The binder covered a mixed surface of the FeoA domain-containing protein from Arsenicicoccus: the N-terminal loop, the strand that follows it, and a neighbouring hydrophobic patch bordered by charged side chains. All structures and outcomes described here were computed, and none was checked by experiment.

Target sequence: MPSLEDRVPLGSAPLRAPARVVEVVAAAAPRRRLAELGLRPGAVVQARSRTSGGGRVVAVDGSRIALDRATVSGLIVELADAELADVELTDVEGSAR

Starting antibody Fv: VH: EVQLQESGPSLVKPSQTLSLTCSVTGDSITSQAWSWIRKFPGNKLEYMGYISKRGGTYYHPSLKSRISITRDTSKNQHYLQLSSVTTEDTATYYCANGSLEYWGEGTLVTVSA VL: DIVLTQSPATLSVTPGDSVSLSCRASQSIETLLHWYQQKSHESPRLLIKYAQFAESGIPSRFSGSGSGTDFTLSINSVETEDFGMYFCQQSFQKPYTFGGGTKLEIK

Modelled complex:
Amino acid sequence: MPSLEDRVPLGSAPLRAPARVVEVVAAAAPRRRLAELGLRPGAVVQARSRTSGGGRVVAVDGSRIALDRATVSGLIVELADAELADVELTDVEGSAR
Amino acid sequence: EVQLQESGPSLVKPSQTLSLTCSVTGDSITSQAWSWIRKFPGNKLEYMGYISKRGGTYYHPSLKSRISITRDTSKNQHYLQLSSVTTEDTATYYCANGSLEYWGEGTLVTVSA
Amino acid sequence: DIVLTQSPATLSVTPGDSVSLSCRASQSIETLLHWYQQKSHESPRLLIKYAQFAESGIPSRFSGSGSGTDFTLSINSVETEDFGMYFCQQSFQKPYTFGGGTKLEIK
Repeated sequence: MPSLEDRVPLGSAPLRAPARVVEVVAAAAPRRRLAELGLRPGAVVQARSRTSGGGRVVAVDGSRIALDRATVSGLIVELADAELADVELTDVEGSAR
Repeated sequence: EVQLQESGPSLVKPSQTLSLTCSVTGDSITSQAWSWIRKFPGNKLEYMGYISKRGGTYYHPSLKSRISITRDTSKNQHYLQLSSVTTEDTATYYCANGSLEYWGEGTLVTVSA
Repeated sequence: DIVLTQSPATLSVTPGDSVSLSCRASQSIETLLHWYQQKSHESPRLLIKYAQFAESGIPSRFSGSGSGTDFTLSINSVETEDFGMYFCQQSFQKPYTFGGGTKLEIK
């Protein structure tokens, strides 16, 4: 299974595991639209649940977005560094502010 | 552009410790993980381990008793040490980033009496 | 450990031919399969990441496909610069492993 600092497609990331987007592999128009939704390199995201057809409901920037399988296959993320990073990379969990 | 360069001795005697340096330019070594890979005669590649951007390490289980990967952030270098070497450790050694996207040029290390 | 079995071991072709190289995993690795090229006296070069996505700067004649256990690297119209070794590598489970390689050589 994926481990600390592994780079994986979001579709292969564990549910409710914080991750940082490192690359969005898509054509220019879809990539721009994903960026407008907050899905850009550097963003902290979580796959929250599976959808039928292999997609994910993804938490980003306080919102939840349903993404299809093709999209989550091209959203490359790095799993959070469990040693020291929990406070800085993953403390958006459950916070209203 | 990230560039990596291995350095160290090309000949090591059995039972000694193999020590290699990877010098990184174009990025800070604290920005990502850094890996060591070796290629044996006969084209067999082995992933040896990494040092994470926060200094934690992972080692291939077959090497865990003999391997150490460390770094010096002030020199922007990371290091491989492999103790108690035998002729079976003869290989070309590569350093790379964590995603194996950028590789050094490689350095052949021969273990021979 | 996850074993990656590459076939054929050697593939002899004429420039202009289109070819496919196989990599089979001993268990599902989803799409966490990557392809590398290594020419004589050079370092490995990442070609295809996550089964299907070409690395920046890789010629469009290279493509990858597959998921689960069966993966293919395709080269449409081989050029003389393409001869060399090709390795697959999985990042699904530690220890990460490489296939034994396919040598692409001139007929």

Numbering is sequential along each chain; binder residues carry VH or VL, and all others belong to the target. At the start, VL L32, VL Y50 and VL F53 covered the patch around V8, P9, V25 and I76, while VL F92 held M1. Salt bridges joined VH K53 to E78, VH R54 to D81, VL K49 to E23 and VL K94 to D6. Each variant was built on, and compared with, the best design so far, called the template.

The first variant carried VL Y50->F in CDR-L2, where the tyrosine lay against R7, V8, P9 and I76 and hydrogen-bonded to the R7 backbone. The result was a predicted gain, and this became the template. Phenylalanine kept all four packing partners without the hydrogen bond, while VH K53 stopped packing against E5. In such a nonpolar site, the hydroxyl may have cost more to strip of water than its bond repaid.

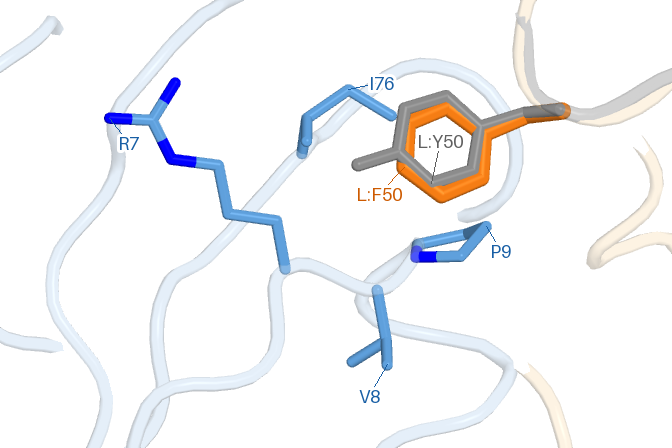
VL Y50->F is shown with the old side chain in gray, the new one in orange, and target residues R7, V8, P9 and I76 in blue. Here and below, any dashes link polar atoms that lie close in one sampled model; the description keeps to bonds found in a majority of the models.

VL F50->W put a larger ring in place of the phenylalanine resting on R7, V8, P9 and I76. A predicted loss followed, and the template stood. Tryptophan no longer touched V8, suggesting that its bulk kept it from seating as evenly.

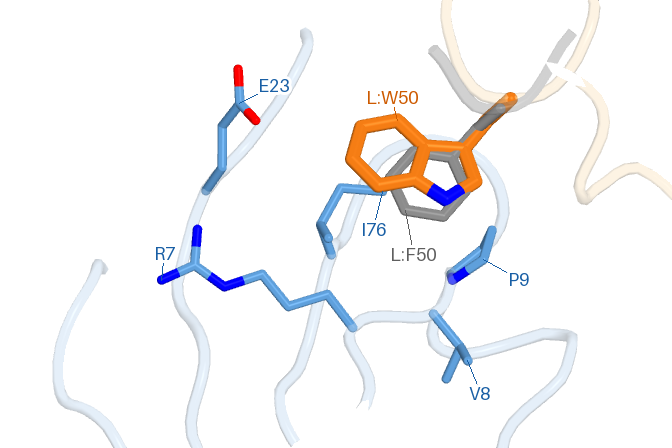
VL F50->W is shown beside target R7, V8, P9, E23 and I76.

VH K53->H + VL F50->Q changed that same phenylalanine along with the CDR-H2 lysine, which paired with E78 close to the like-charged R20. The variant was dropped after a large predicted loss. No reliable binding arrangement emerged. Losing the salt bridge, making the hydrophobic contact polar, or both could have been responsible.

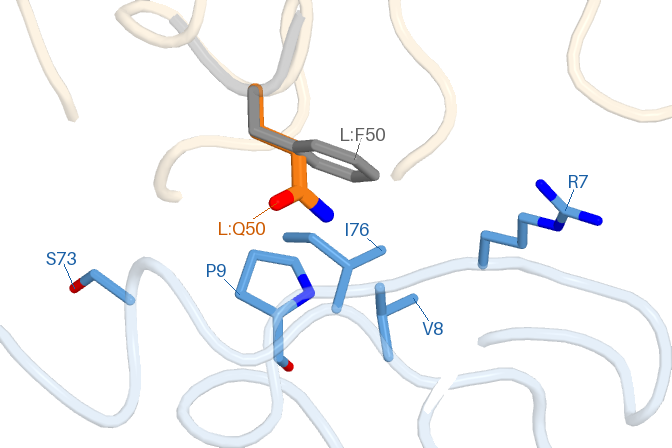
VL F50->Q is laid onto the earlier design's pose, near target R7, V8, P9, S73 and I76.

In CDR-H3, VH E101->Q neutralized a glutamate that only grazed R7. The prediction was essentially unchanged, so the swap was not kept. Glutamine found no lasting partner, and the original charge had probably contributed little.

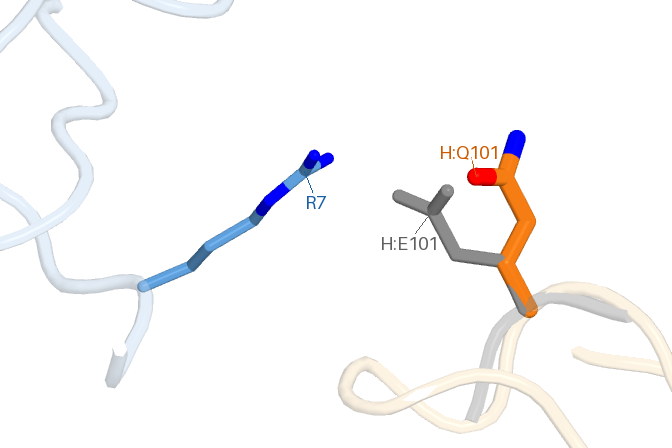
VH E101->Q is shown with target R7.

VH R54->Y + VL K49->W placed aromatics at two basic positions: the CDR-H2 arginine that packed and paired with D81, and the framework lysine paired with E23. This brought a large predicted loss and was discarded. The binder could not be placed with confidence. Removing two salt bridges to the acidic border was a plausible cause, though neither swap was tested alone.

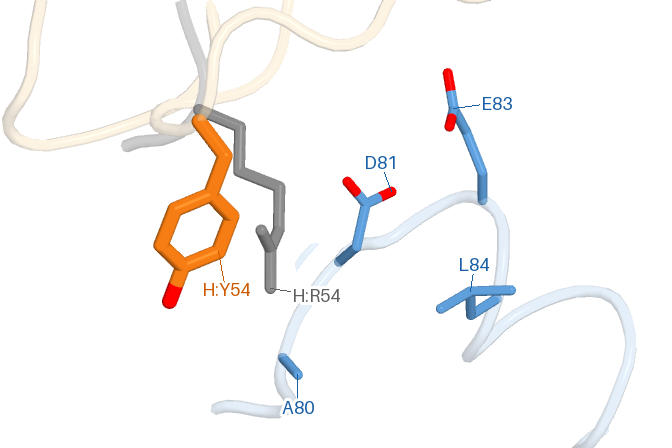
VH R54->Y is shown near target A80, D81, E83 and L84.

VH S52->I + VH E101->Y replaced a CDR-H2 serine that brushed E5 and the glutamate at the edge of R7. With a predicted gain, the pair entered the template. Isoleucine packed against L4 and E5, whereas the tyrosine made no consistent contact. Nearby, VH K53 regained its packing on E5 and VH R54 formed a backbone hydrogen bond to it, although VL E55 came close to the like-charged E23. A snugger fit of CDR-H2 along the target's strand seemed the likeliest explanation, but the swaps were not separated.

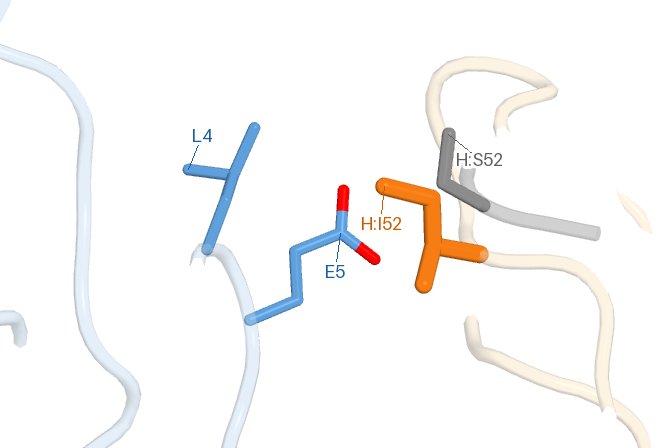
VH S52->I is shown with target L4 and E5.

VL Q93->H altered a CDR-L3 glutamine that had no stable contact with the target. Neither a gain nor a loss was predicted, and the template stayed as it was. Histidine only skimmed M1, apparently too lightly to matter.

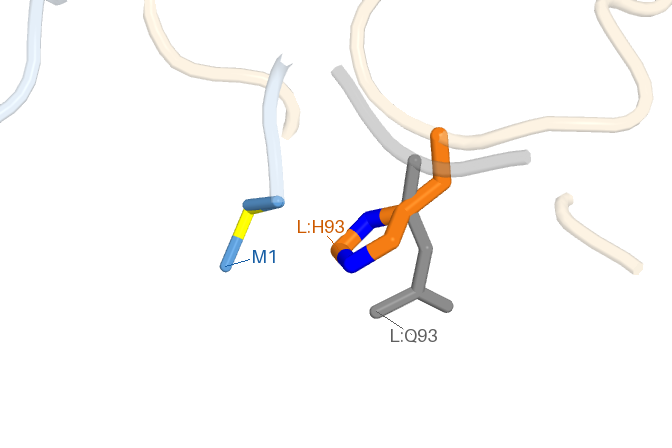
VL Q93->H is shown beside target M1.

VH R54->P + VL Y96->L replaced the arginine that now touched L4, E5 and D81, and a CDR-L3 tyrosine hydrogen-bonded to D6. The predicted loss was large, and neither swap was retained. The complex had no dependable structure. Proline lacks both the charge and the backbone NH of arginine and may have distorted CDR-H2, though a cost from the leucine could not be excluded.

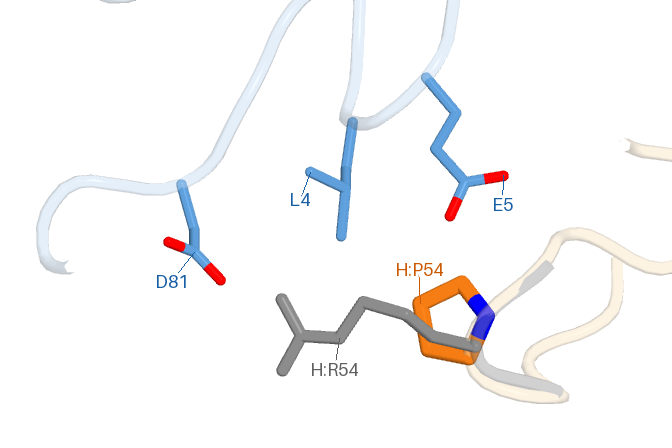
VH R54->P is laid onto the earlier design's pose, with target L4, E5 and D81.

VL Q93->H + VL Y96->H put histidines at the uninvolved glutamine and at the tyrosine bonded to D6. The combination gave a predicted gain and became the template. VL H93 just reached M1, and VL H96 had no steady partner. Elsewhere, CDR-H3 engaged the target's C-terminal R97: VH N97 and VH S99 hydrogen-bonded to its backbone, and VH Y101 packed against it. VL E55 also no longer sat close to E23. Since VL Q93->H alone had been neutral, the gain appeared to need VL Y96->H. The smaller ring may have let CDR-H3 settle differently, but its own contacts did not explain the result.

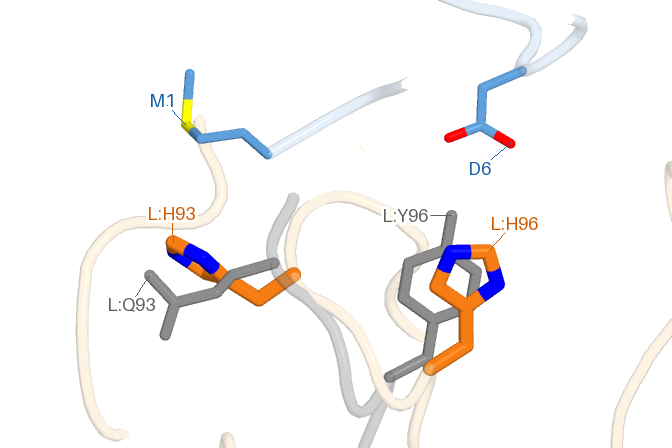
VL Q93->H + VL Y96->H is shown with target M1 and D6.

VH Y101->Q + VL F53->R exchanged the tyrosine that packed and hydrogen-bonded with R97, and the CDR-L2 phenylalanine covering V25, S73 and G74. A large predicted loss left the template in place. No convincing pose was found. Arginine probably suited the uncharged patch poorly, and glutamine offered R97 no ring, but their shares were unknown.

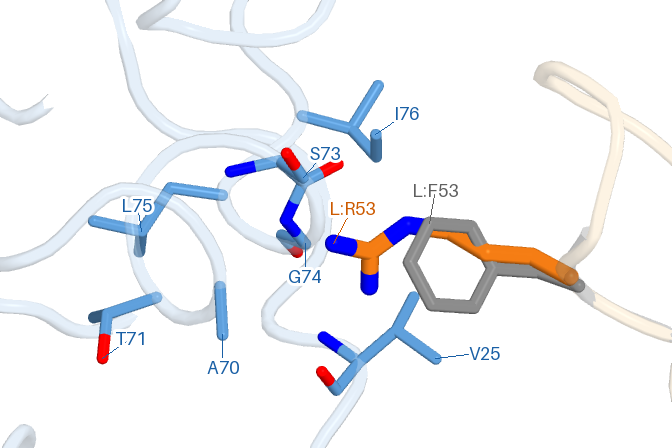
VL F53->R is laid onto the earlier design's pose, among target residues including V25, S73, G74 and I76.

VL F50->P removed the ring that contacted R7, V8, P9 and I76. This single swap produced a large predicted loss and was set aside. The binder's position became uncertain, presumably because proline could not span the patch and also constrained the CDR-L2 backbone.

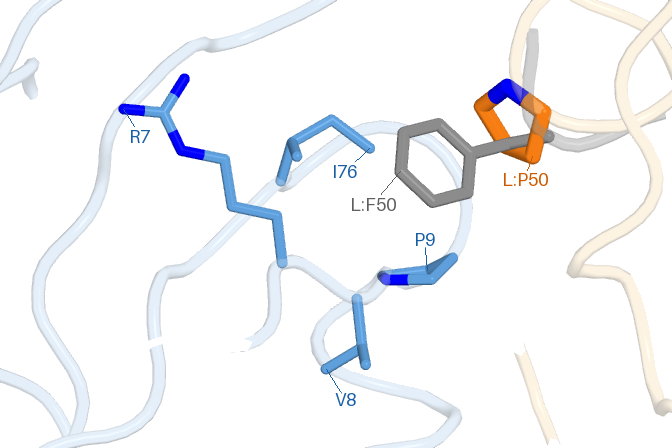
VL F50->P is laid onto the earlier design's pose, beside target R7, V8, P9 and I76.

VH N97->P + VL K49->L replaced the asparagine bonded to the backbone of target R97 and the lysine paired with E23. The outcome was a large predicted loss, so the template held. No trustworthy complex was obtained. Neither new side chain could supply the old polar interaction, and proline might also have reshaped CDR-H3.

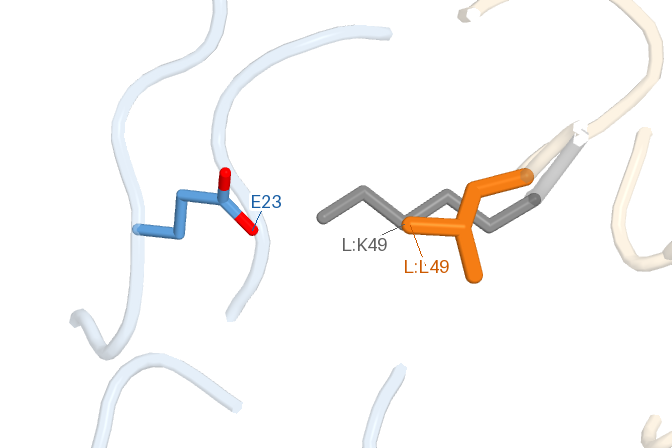
VL K49->L is laid onto the earlier design's pose, next to target E23.

VH K53->H + VL F50->Y changed the lysine that held E5 and E78, and restored the hydroxyl to the ring on R7, V8, P9 and I76. It was rejected with a large predicted loss, and its contacts could not be assigned. Because tyrosine had supported an interface in the starting design, suspicion fell mainly on histidine, which is shorter than lysine and mostly uncharged.

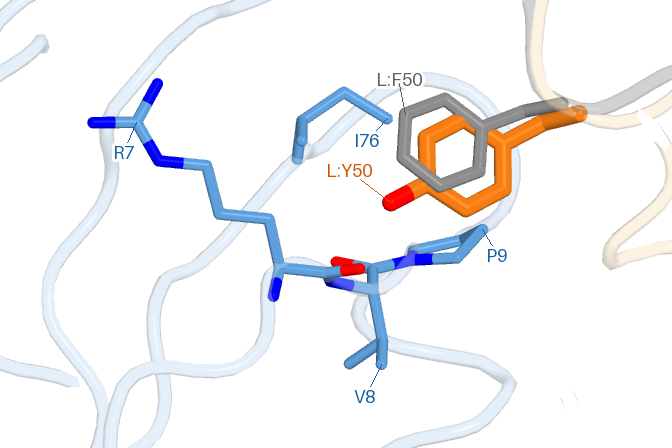
VL F50->Y is laid onto the earlier design's pose, with target R7, V8, P9 and I76.

VH S99->D + VL F50->Y combined the same swap on the hydrophobic patch with a change to the serine bonded to the R97 backbone. A loss was predicted, and the variant was not adopted. Aspartate formed a salt bridge with R7, and tyrosine bonded to the R7 backbone but left V8. Meanwhile, the hydrogen bonds to the R97 backbone disappeared, as did the packing of VH Y101 on R97 and of VH I52 on L4. The new polar contacts apparently did not make up for those lost.

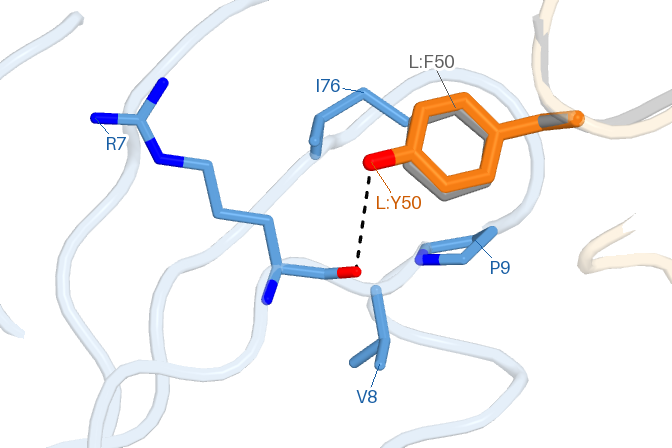
VL F50->Y is shown against target R7, V8, P9 and I76.

VL F53->Y added a hydroxyl to the ring lying on V25, S73 and G74. That one change caused a large predicted loss, and phenylalanine stayed. With no reliable pose to inspect, the cause was uncertain; the site may have offered the hydroxyl neither room nor a partner.

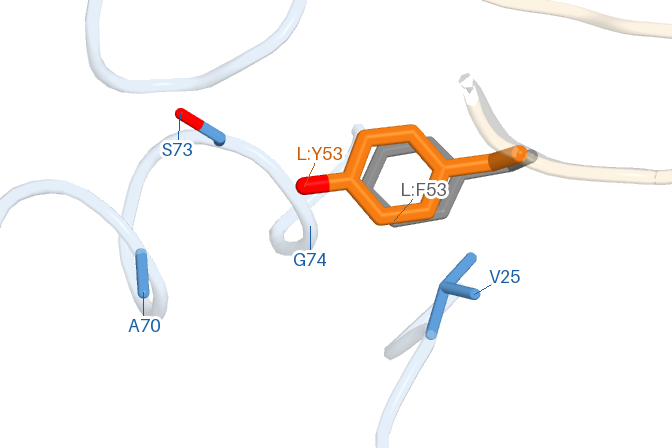
VL F53->Y is laid onto the earlier design's pose, near target V25, A70, S73 and G74.

The best design overall carried VH S52->I + VH E101->Y + VL Y50->F + VL Q93->H + VL Y96->H. It showed a large predicted gain over the start, with a confidently modelled interface.

Final sequence: VH: EVQLQESGPSLVKPSQTLSLTCSVTGDSITSQAWSWIRKFPGNKLEYMGYIIKRGGTYYHPSLKSRISITRDTSKNQHYLQLSSVTTEDTATYYCANGSLYYWGEGTLVTVSA VL: DIVLTQSPATLSVTPGDSVSLSCRASQSIETLLHWYQQKSHESPRLLIKFAQFAESGIPSRFSGSGSGTDFTLSINSVETEDFGMYFCQQSFHKPHTFGGGTKLEIK

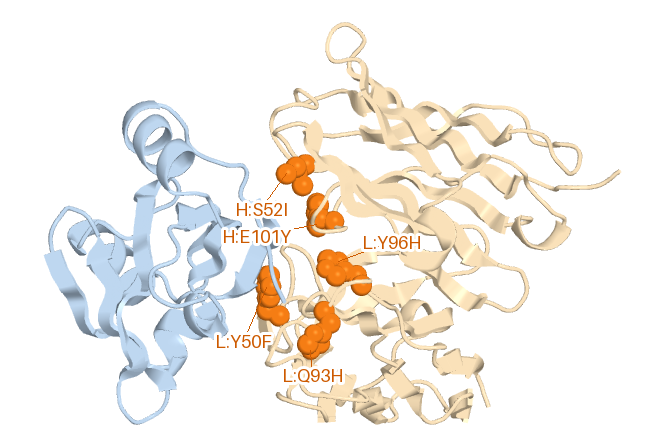
The whole final complex is shown with the target in pale blue, the binder in pale orange, and side chains that differ from the start as orange spheres.

On this target, the predictions favored plain phenyl rings over the hydrophobic patch: VL F50 on R7, V8, P9 and I76, supported by VL L32, and VL F53 on V25, S73 and G74. They also favored keeping the positive charges of VH K53, VH R54 and VL K49 opposite E78, D81 and E23, although those positions were only changed in paired swaps. Along the N-terminal stretch, the preferred design placed hydrophobic VH I52 on L4 and E5, and retained the unvaried VL F92 on M1 and P2, with VL K94 and VH Y50 on D6. At the other terminus, it held R97 through the small polar VH N97 and VH S99, the aromatic VH Y101 and VH Y102, and the acidic VL E55, with histidine preferred to tyrosine at VL position 96.

The predictions disfavored a hydroxyl on either CDR-L2 phenylalanine, tryptophan or proline in place of VL F50, and every combination that removed one of those three positive charges, put proline in a contacting loop, or set a polar side chain on the hydrophobic patch.